# Side-chain requirements for a minibinder against a Wolbachia cupin domain

The surface covered by the binder is a largely hydrophobic stretch of β-strands, bordered by a helix and polar loops, on the C-terminal cupin domain of a type II phosphomannose isomerase from Wolbachia. The 73-residue minibinder lays two helices across it.

Target sequence: MTTESDAKNLLSRACKQPDKSLMSFISKVREVKAIRKEIKPWGFCSVVLMGEDFLVKYLFINPLSCTSKQFHHYRDEYHIVLSGAGYVNLGNKTRAIAANHVVEIPRKVSHRIENRSANFPLEIVEFQVGELLSDNDIVRLDDVYGRF

Starting binder: SLSPAEAIRALRRRIRRNARQVQRELDELEASDDDSEERRRRRRELEDQLEEARGLDELLRAVEEQVERAERQ

Backbone model:
Amino acid sequence: MTTESDAKNLLSRACKQPDKSLMSFISKVREVKAIRKEIKPWGFCSVVLMGEDFLVKYLFINPLSCTSKQFHHYRDEYHIVLSGAGYVNLGNKTRAIAANHVVEIPRKVSHRIENRSANFPLEIVEFQVGELLSDNDIVRLDDVYGRF
Amino acid sequence: SLSPAEAIRALRRRIRRNARQVQRELDELEASDDDSEERRRRRRELEDQLEEARGLDELLRAVEEQVERAERQ
């Protein structure tokens, strides 16, 4: 359903700036969480907030990088794109995503996030909601970086 | 399934519930006579959590407004 034209259109919009409050939040998260970040082959992520039944991560995806294709048994995820543009693979479908888009990722549905921009990072706030909010609930279906 | 705006509102409710729980824990810590380093460290952690929850709610409010405008068009 997502076409090449739609993808190019979203990439051209990736240069739009979030409002000042969003940029202030992003800057604070980058600074405060730098020492707690988890380095990934595609960039990094940091835990921003953990509650009783939810967990929030900030994801920074390098240009020309993607996450592994994975799913979870016990949690749903909501991804809010803060800046940049890219694609999410959900099951057998691919959707273009850009700043201010919300992507729902139900449990047991495979997904991968791609940043096809050569120049801009893709920044996402990931909300996890569910009974088990642990990396042990990650089932990787493939990983271009060899992590299984 | 929820619309994008409804999903954002549900996430905001969870953030606010968490903030209220953190505030209650902070109030309990403030009522204690304990002035140990462990208490001071925990207070700072709780204050950081409240600040982060406030920032996340502000972020989600901004996104919610943008999504609602798009849905009305």
């Amino acid at each position: 359903m997502t076409t090449e034209s739609d993808a190019k259109n979203l990439l051209s919009r990736a240069c739009k700036q979030p409002d000042k409050s969003l940029m202030s939040f992003i800057s604070k998260v980058r600074e405060v969480k730098a020492i707690r970040k988890e380095i990934k082959p595609w960039g990094f992520c940091s835990v921003v907030l953990m509650g009783e039944d939810f967990l929030v991560k900030y994801l920074f995806i390098n240009p020309l990088s993607c996450t592994s294709k994975q799913f979870h048994h016990y949690r749903d995820e909501y991804h809010i794109v803060l800046s940049g543009a890219g694609y999410v693979n959900l099951g057998n479908k691919t959707r273009a995503i850009a700043a201010n888009h919300v992507v729902e990722i139900p449990r047991k549905v495979s997904h991968r996030i791609e940043n096809r921009s050569a120049n801009f990072p893709l920044e996402i706030v990931e909300f996890q909601v569910g009974e088990l909010l642990s990396d042990n609930d990650i089932v990787r279906l493939d990983d271009v970086y060899g992590r299984f | 399934s929820l619309s994008p705006a409804e999903a954002i509102r549900a996430l905001r409710r969870r953030i606010r519930r968490n903030a209220r729980q953190v505030q209650r824990e902070l109030d309990e810590l403030e009522a204690s006579d304990d002035d140990s380093e462990e208490r001071r460290r925990r207070r700072r952690e709780l204050e950081d959590q409240l600040e982060e929850a406030r920032g996340l709610d502000e972020l989600l409010r901004a996104v919610e407004e943008q999504v609602e405008r798009a849905e009305r068009q």

Structures and binding effects alike come from computation, and none has been measured. Each trial makes replacements in the template, the best binder up to that point, and is compared with it.

## 1. Asn18Thr

With Asn18Thr, in the first helix, predicted binding is stronger. Both side chains rest against the target's Phe54, and the less polar threonine may suit that ring better. Binder Ala62 also gains contact with target Asp19. Thr18 enters the template.

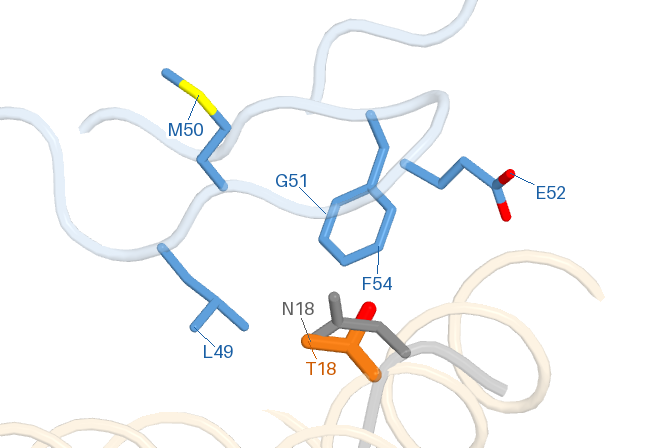
Asn18Thr near target Leu49 and Phe54, with the old side chain gray, the new one orange and target residues blue. In every panel, a dashed line is a polar contact in that particular model; a bond that most other predictions lack is treated as absent in the text.

## 2. Arg14Gln

Arg14Gln makes predicted binding much weaker. In the first helix, arginine forms a salt bridge with target Asp53 and lies against Phe54 and Val129. The variant cannot be placed reliably, plausibly because neutral glutamine forfeits the charge pairing.

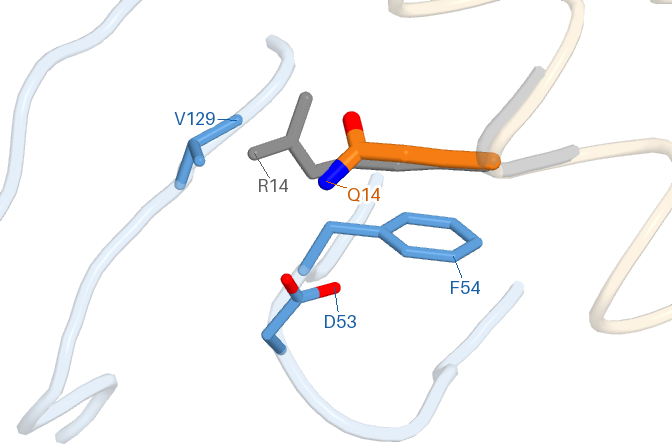
Arg14Gln, laid onto the template's pose, with target Asp53, Phe54 and Val129.

## 3. Leu56Glu

Predicted binding is far weaker with Leu56Glu. This second-helix leucine sits among the target's Phe25, Leu49 and Val56. No dependable model of the complex emerges, and the likely reason is the cost of burying a carboxylate among nonpolar groups.

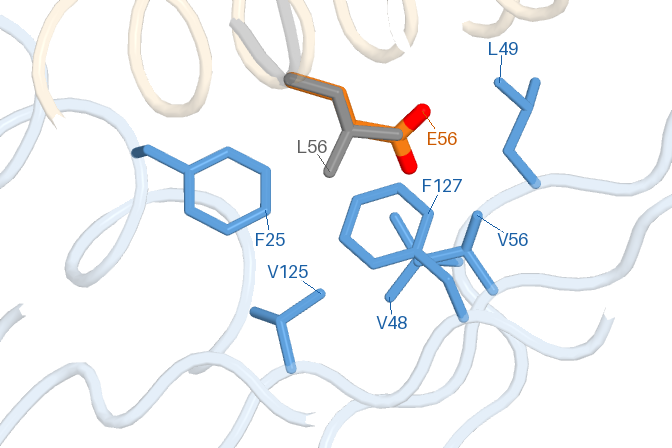
Leu56Glu, superposed on the template's pose, with target Phe25, Leu49 and Val56.

## 4. Leu11Ala

Leu11Ala leaves predicted binding much weaker. From the first helix, leucine reaches the target's Tyr78 and Phe127. A lone methyl group probably cannot fill the space beside these rings, and the variant's position on the target is uncertain.

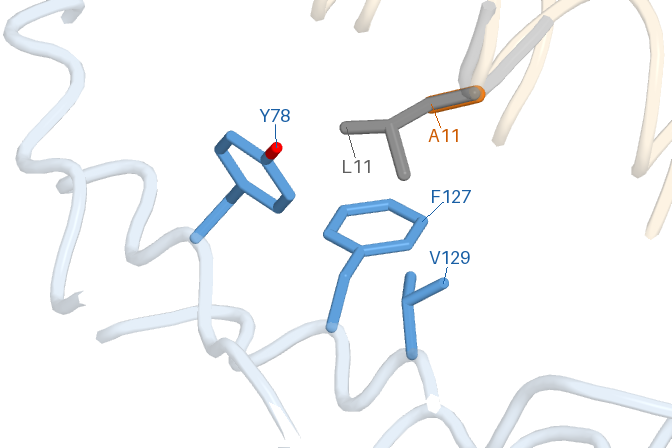
Leu11Ala, laid onto the template's pose, with target Tyr78, Phe127 and Val129.

## 5. Leu56Val

For Leu56Val, predicted binding is weaker. Valine keeps the contacts with target Phe25 and Val56 and adds Phe127, but loses Leu49. Taken with the glutamate result, this suggests that the pocket needs both hydrophobicity and leucine's reach.

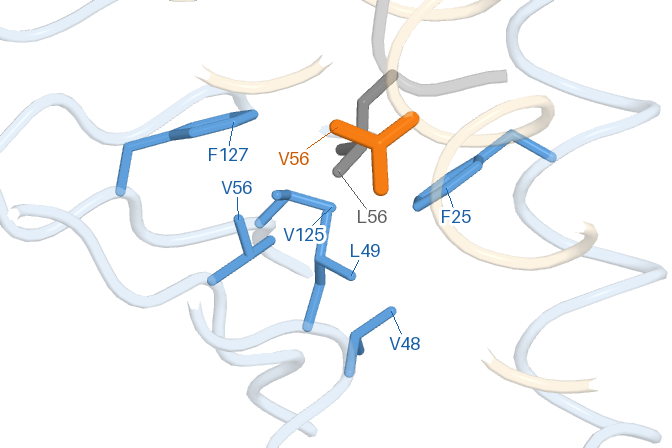
Leu56Val among target Phe25, Leu49, Val56 and Phe127.

## 6. Leu60Lys/Arg61Lys/Ala62Met

Leu60Lys/Arg61Lys/Ala62Met, all in the second helix, gives far weaker predicted binding. In the template, Leu60 meets target Phe127, Arg61 only grazes Ser21, and Ala62 touches Asp19. The variant has no trustworthy docked structure. Putting a charge against Phe127 is a plausible cause, but the replacements cannot be separated.

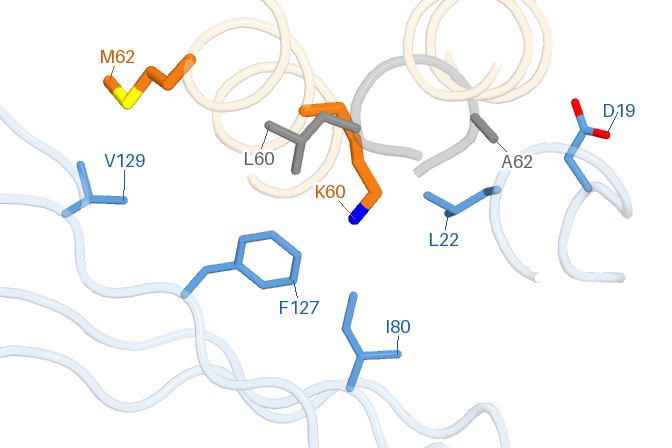
Leu60Lys and Ala62Met with target Asp19, Leu22, Ile80 and Phe127.

## 7. Ala7Phe/Leu56Ile/Ala62His

Under Ala7Phe/Leu56Ile/Ala62His, predicted binding is much weaker. The alanines lie against target Tyr78 and Asp19, respectively, where larger rings might crowd the interface. Isoleucine, β-branched like valine, might fit poorly in the pocket by target Phe25. With no reliable arrangement to inspect, the cause remains open.

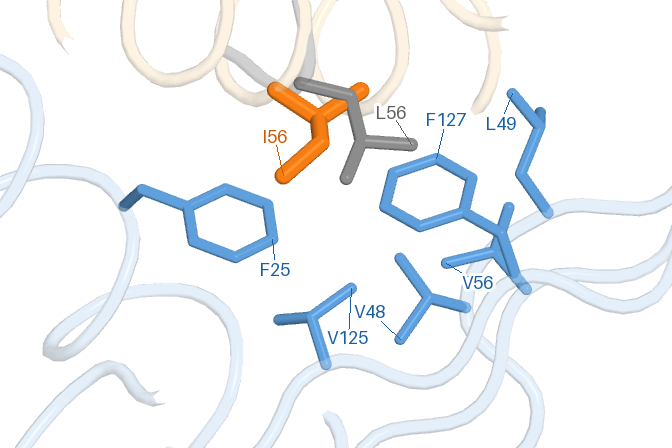
Leu56Ile, superposed on the template's pose, with target Phe25, Leu49 and Val56.

## 8. Glu51Asn

Glu51Asn leaves predicted binding essentially unchanged. This second-helix glutamate forms a salt bridge with target Lys28, which asparagine scarcely reaches. The pairing apparently adds little, perhaps because water competes for both charges. The template keeps Glu51.

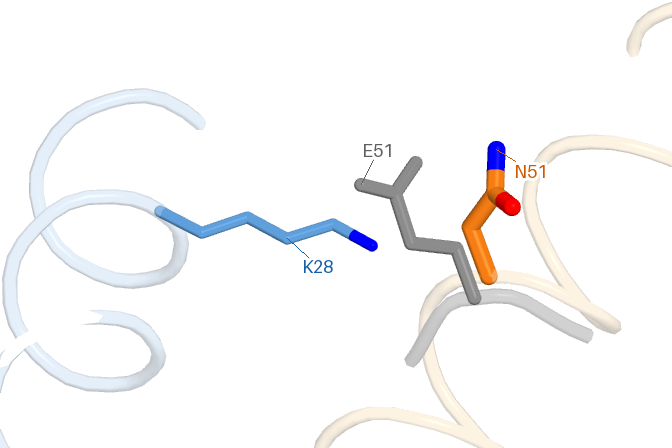
Glu51Asn beside target Lys28.

## 9. Ile8Tyr/Asp48Asn/Ala62Asn

Predicted binding is stronger with Ile8Tyr/Asp48Asn/Ala62Asn. In the first helix, tyrosine preserves isoleucine's contact with target Val102, while position 48, in the second, has no persistent partner before or after. Asn62 turns a simple contact with target Asp19 into a hydrogen bond, and binder Glu58 gains one to target Ser21. These polar contacts may help, although no replacement can be credited alone. All three are carried forward.

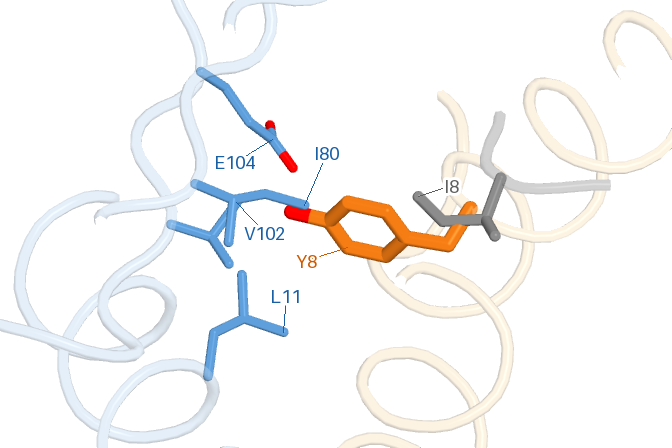
Ile8Tyr with the target's Leu11, Ile80, Val102 and Glu104.

## 10. Gln66Glu

Gln66Glu results in far weaker predicted binding. Glutamine, late in the second helix, touches target Cys15 in the template. Glutamate instead hydrogen-bonds to target Ser21 and comes close to Asp19, where repulsion is likely. The binder shifts, losing the bond from its Glu58 to Ser21 and its contacts with target Lys28 and Val48.

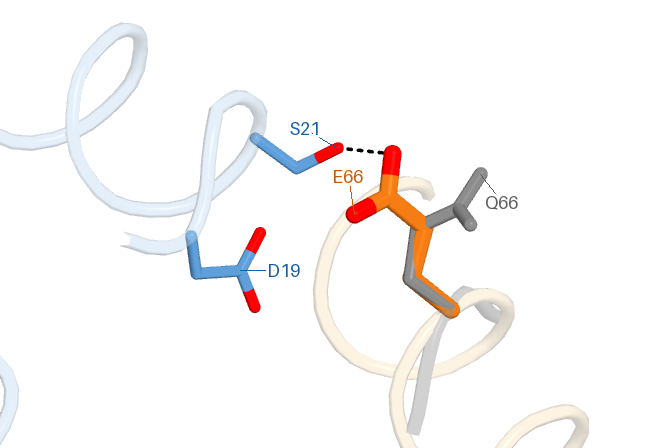
Gln66Glu near target Asp19 and Ser21, with the old binder laid onto the new pose.

## 11. Arg14Lys

With Arg14Lys, predicted binding is stronger. Lysine retains the salt bridge to target Asp53 and the contact with Phe54, though not Val129. Set beside the glutamine result, this points to positive charge as the requirement.

The gain may come from an accompanying repositioning. Binder Leu59 trades target Leu22 for Leu82, binder Val63 meets target Ile80, and binder Asn62 moves its hydrogen bond from target Asp19 to Ser21. Lys14 joins the template.

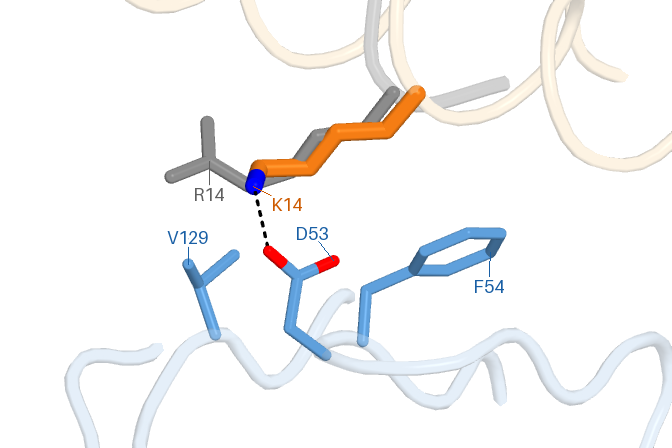
Arg14Lys with target Asp53, Phe54 and Val129.

## 12. Tyr8Trp/Glu58Lys/Gln66Tyr

Tyr8Trp/Glu58Lys/Gln66Tyr makes predicted binding weaker. In the current template, Tyr8 touches target Tyr78 and Val102 and hydrogen-bonds to Glu104. Tryptophan lies against target Tyr78, Ile80 and Phe127 without that bond, and Lys58 gives up glutamate's bond to target Ser21.

Where glutamine only brushes target Asn100, Tyr66 bonds to its backbone and touches Asp19 and Leu22. The binder moves, however, and its Leu11 leaves target Tyr78. The losses seem to outweigh the gains, though each replacement's share is unknown.

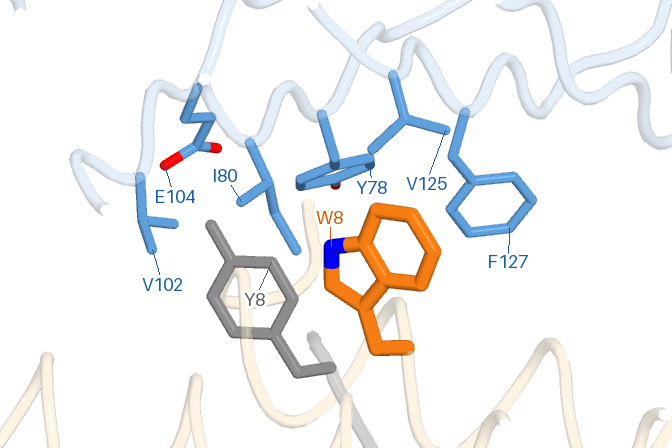
Tyr8Trp among target Tyr78, Ile80, Val102, Glu104 and Phe127.

## 13. Gly55Glu

Predicted binding is much weaker for Gly55Glu. This second-helix glycine makes only marginal contact with target Phe25. Glutamate forms a salt bridge with target Lys28, but binder Tyr8, Thr18 and Leu56 lose target Tyr78, Phe54 and Val48, respectively. A long, charged side chain here may disturb the seating of both helices.

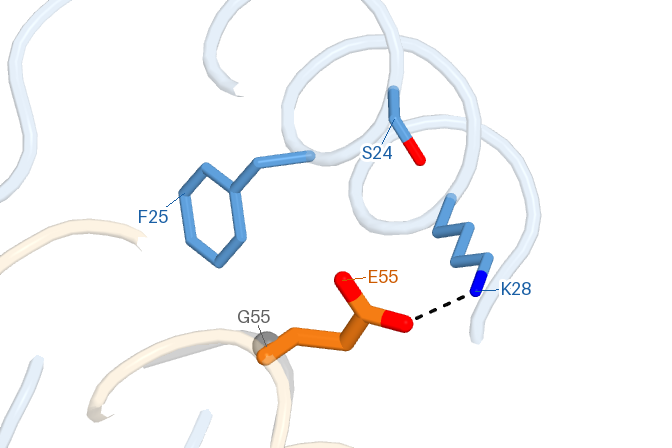
Gly55Glu beside target Ser24, Phe25 and Lys28.

## 14. Leu59Glu

Leu59Glu gives weaker predicted binding. From the second helix, leucine contacts the target's Phe25, Ile80, Leu82 and Val125. Glutamate keeps only Phe25 of these, lying instead by Lys28 and hydrogen-bonding to Ser24. The binder is displaced, and its Ala7 and Tyr8 leave target Tyr78. The new contacts apparently fail to repay the lost hydrophobic burial.

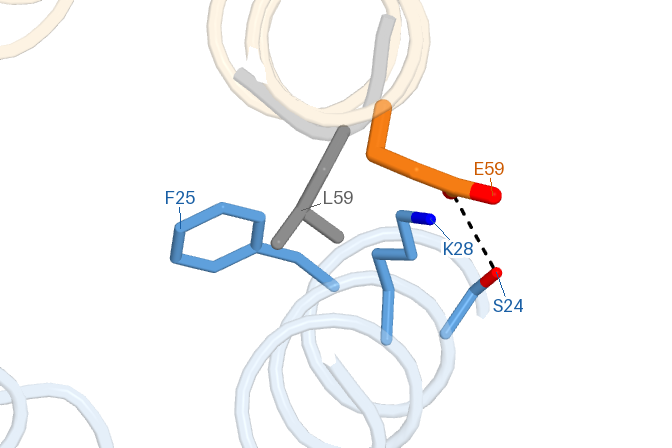
Leu59Glu with target Ser24, Phe25 and Lys28, the old binder laid onto the new pose.

## 15. Ile15Val/Gly55Val/Glu64Ile

With Ile15Val/Gly55Val/Glu64Ile, predicted binding stays about the same. Val15, in the first helix, keeps isoleucine's contacts with target Leu49 and Phe54, and Val55 settles against target Phe25. Position 64 has no lasting partner in either form. Position 55 therefore seems able to hold a modest nonpolar side chain, although opposing effects could cancel. The template is retained.

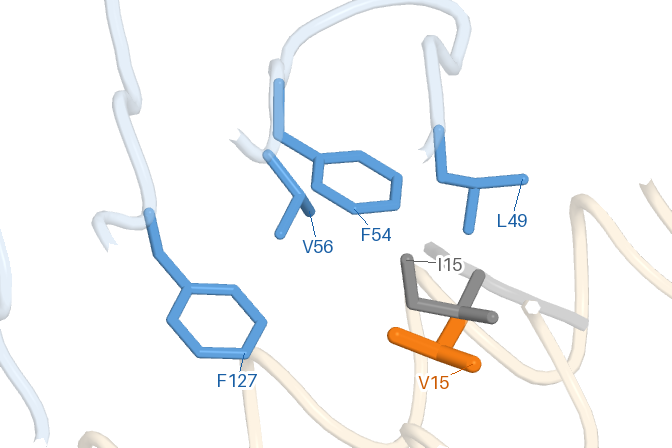
Ile15Val with target Leu49, Phe54, Val56 and Phe127.

## 16. Glu52Val

For Glu52Val, predicted binding is stronger. This second-helix glutamate lies against target Val48. Valine keeps that contact and adds target Val32, probably a better match than a carboxylate for this nonpolar patch. Binder Asn48 also reaches Val32 and binder Ile15 gains target Phe127, while binder Leu59 loses target Leu82 and Val125. Val52 is kept.

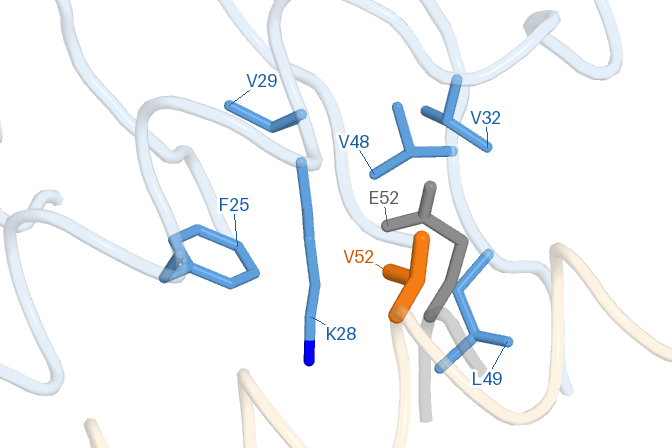
Glu52Val near target Phe25, Val32, Val48 and Leu49.

## What the target asks of a binder

The best design overall carries Ile8Tyr/Arg14Lys/Asn18Thr/Asp48Asn/Glu52Val/Ala62Asn. Its interface is modelled with confidence, and its predicted binding is far stronger than that of the starting binder.

Final binder: SLSPAEAYRALRRKIRRTARQVQRELDELEASDDDSEERRRRRRELENQLEVARGLDELLRNVEEQVERAERQ

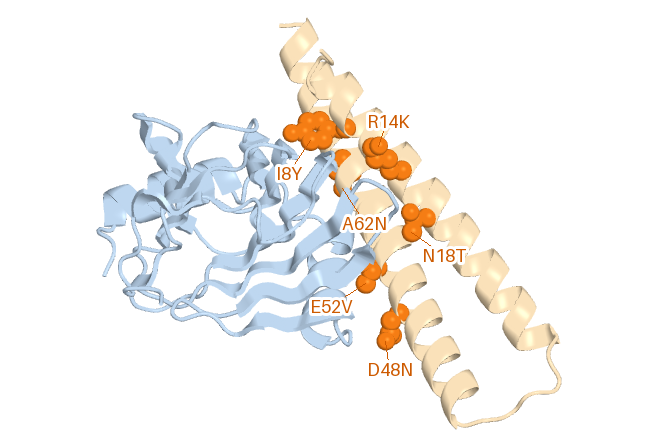
The final complex, with the target pale blue, the binder pale orange and side chains that differ from the start as orange spheres.

The predictions favor a hydrophobic center, with binder Leu11 against target Tyr78 and Phe127, and binder Leu56 and Leu59 around target Phe25. Binder positions 15, 60 and 63 extend this nonpolar face, though none is tested alone. Valine is favored at binder position 52, by target Val32 and Val48, and threonine at 18, by target Phe54.

At the rim, the predictions favor a positive charge at binder position 14, preferably lysine, facing target Asp53. Binder Tyr8 and Asn62 offer hydrogen bonds to target Glu104 and Asp19, but their support comes from a combined trial.

The changes to avoid, on the same computed evidence, are shortening Leu11 or Leu56, removing the charge at 14, and placing glutamate at 55, 56, 59 or 66. A salt bridge to target Lys28 appears to be worth little, and is a poor trade for hydrophobic packing.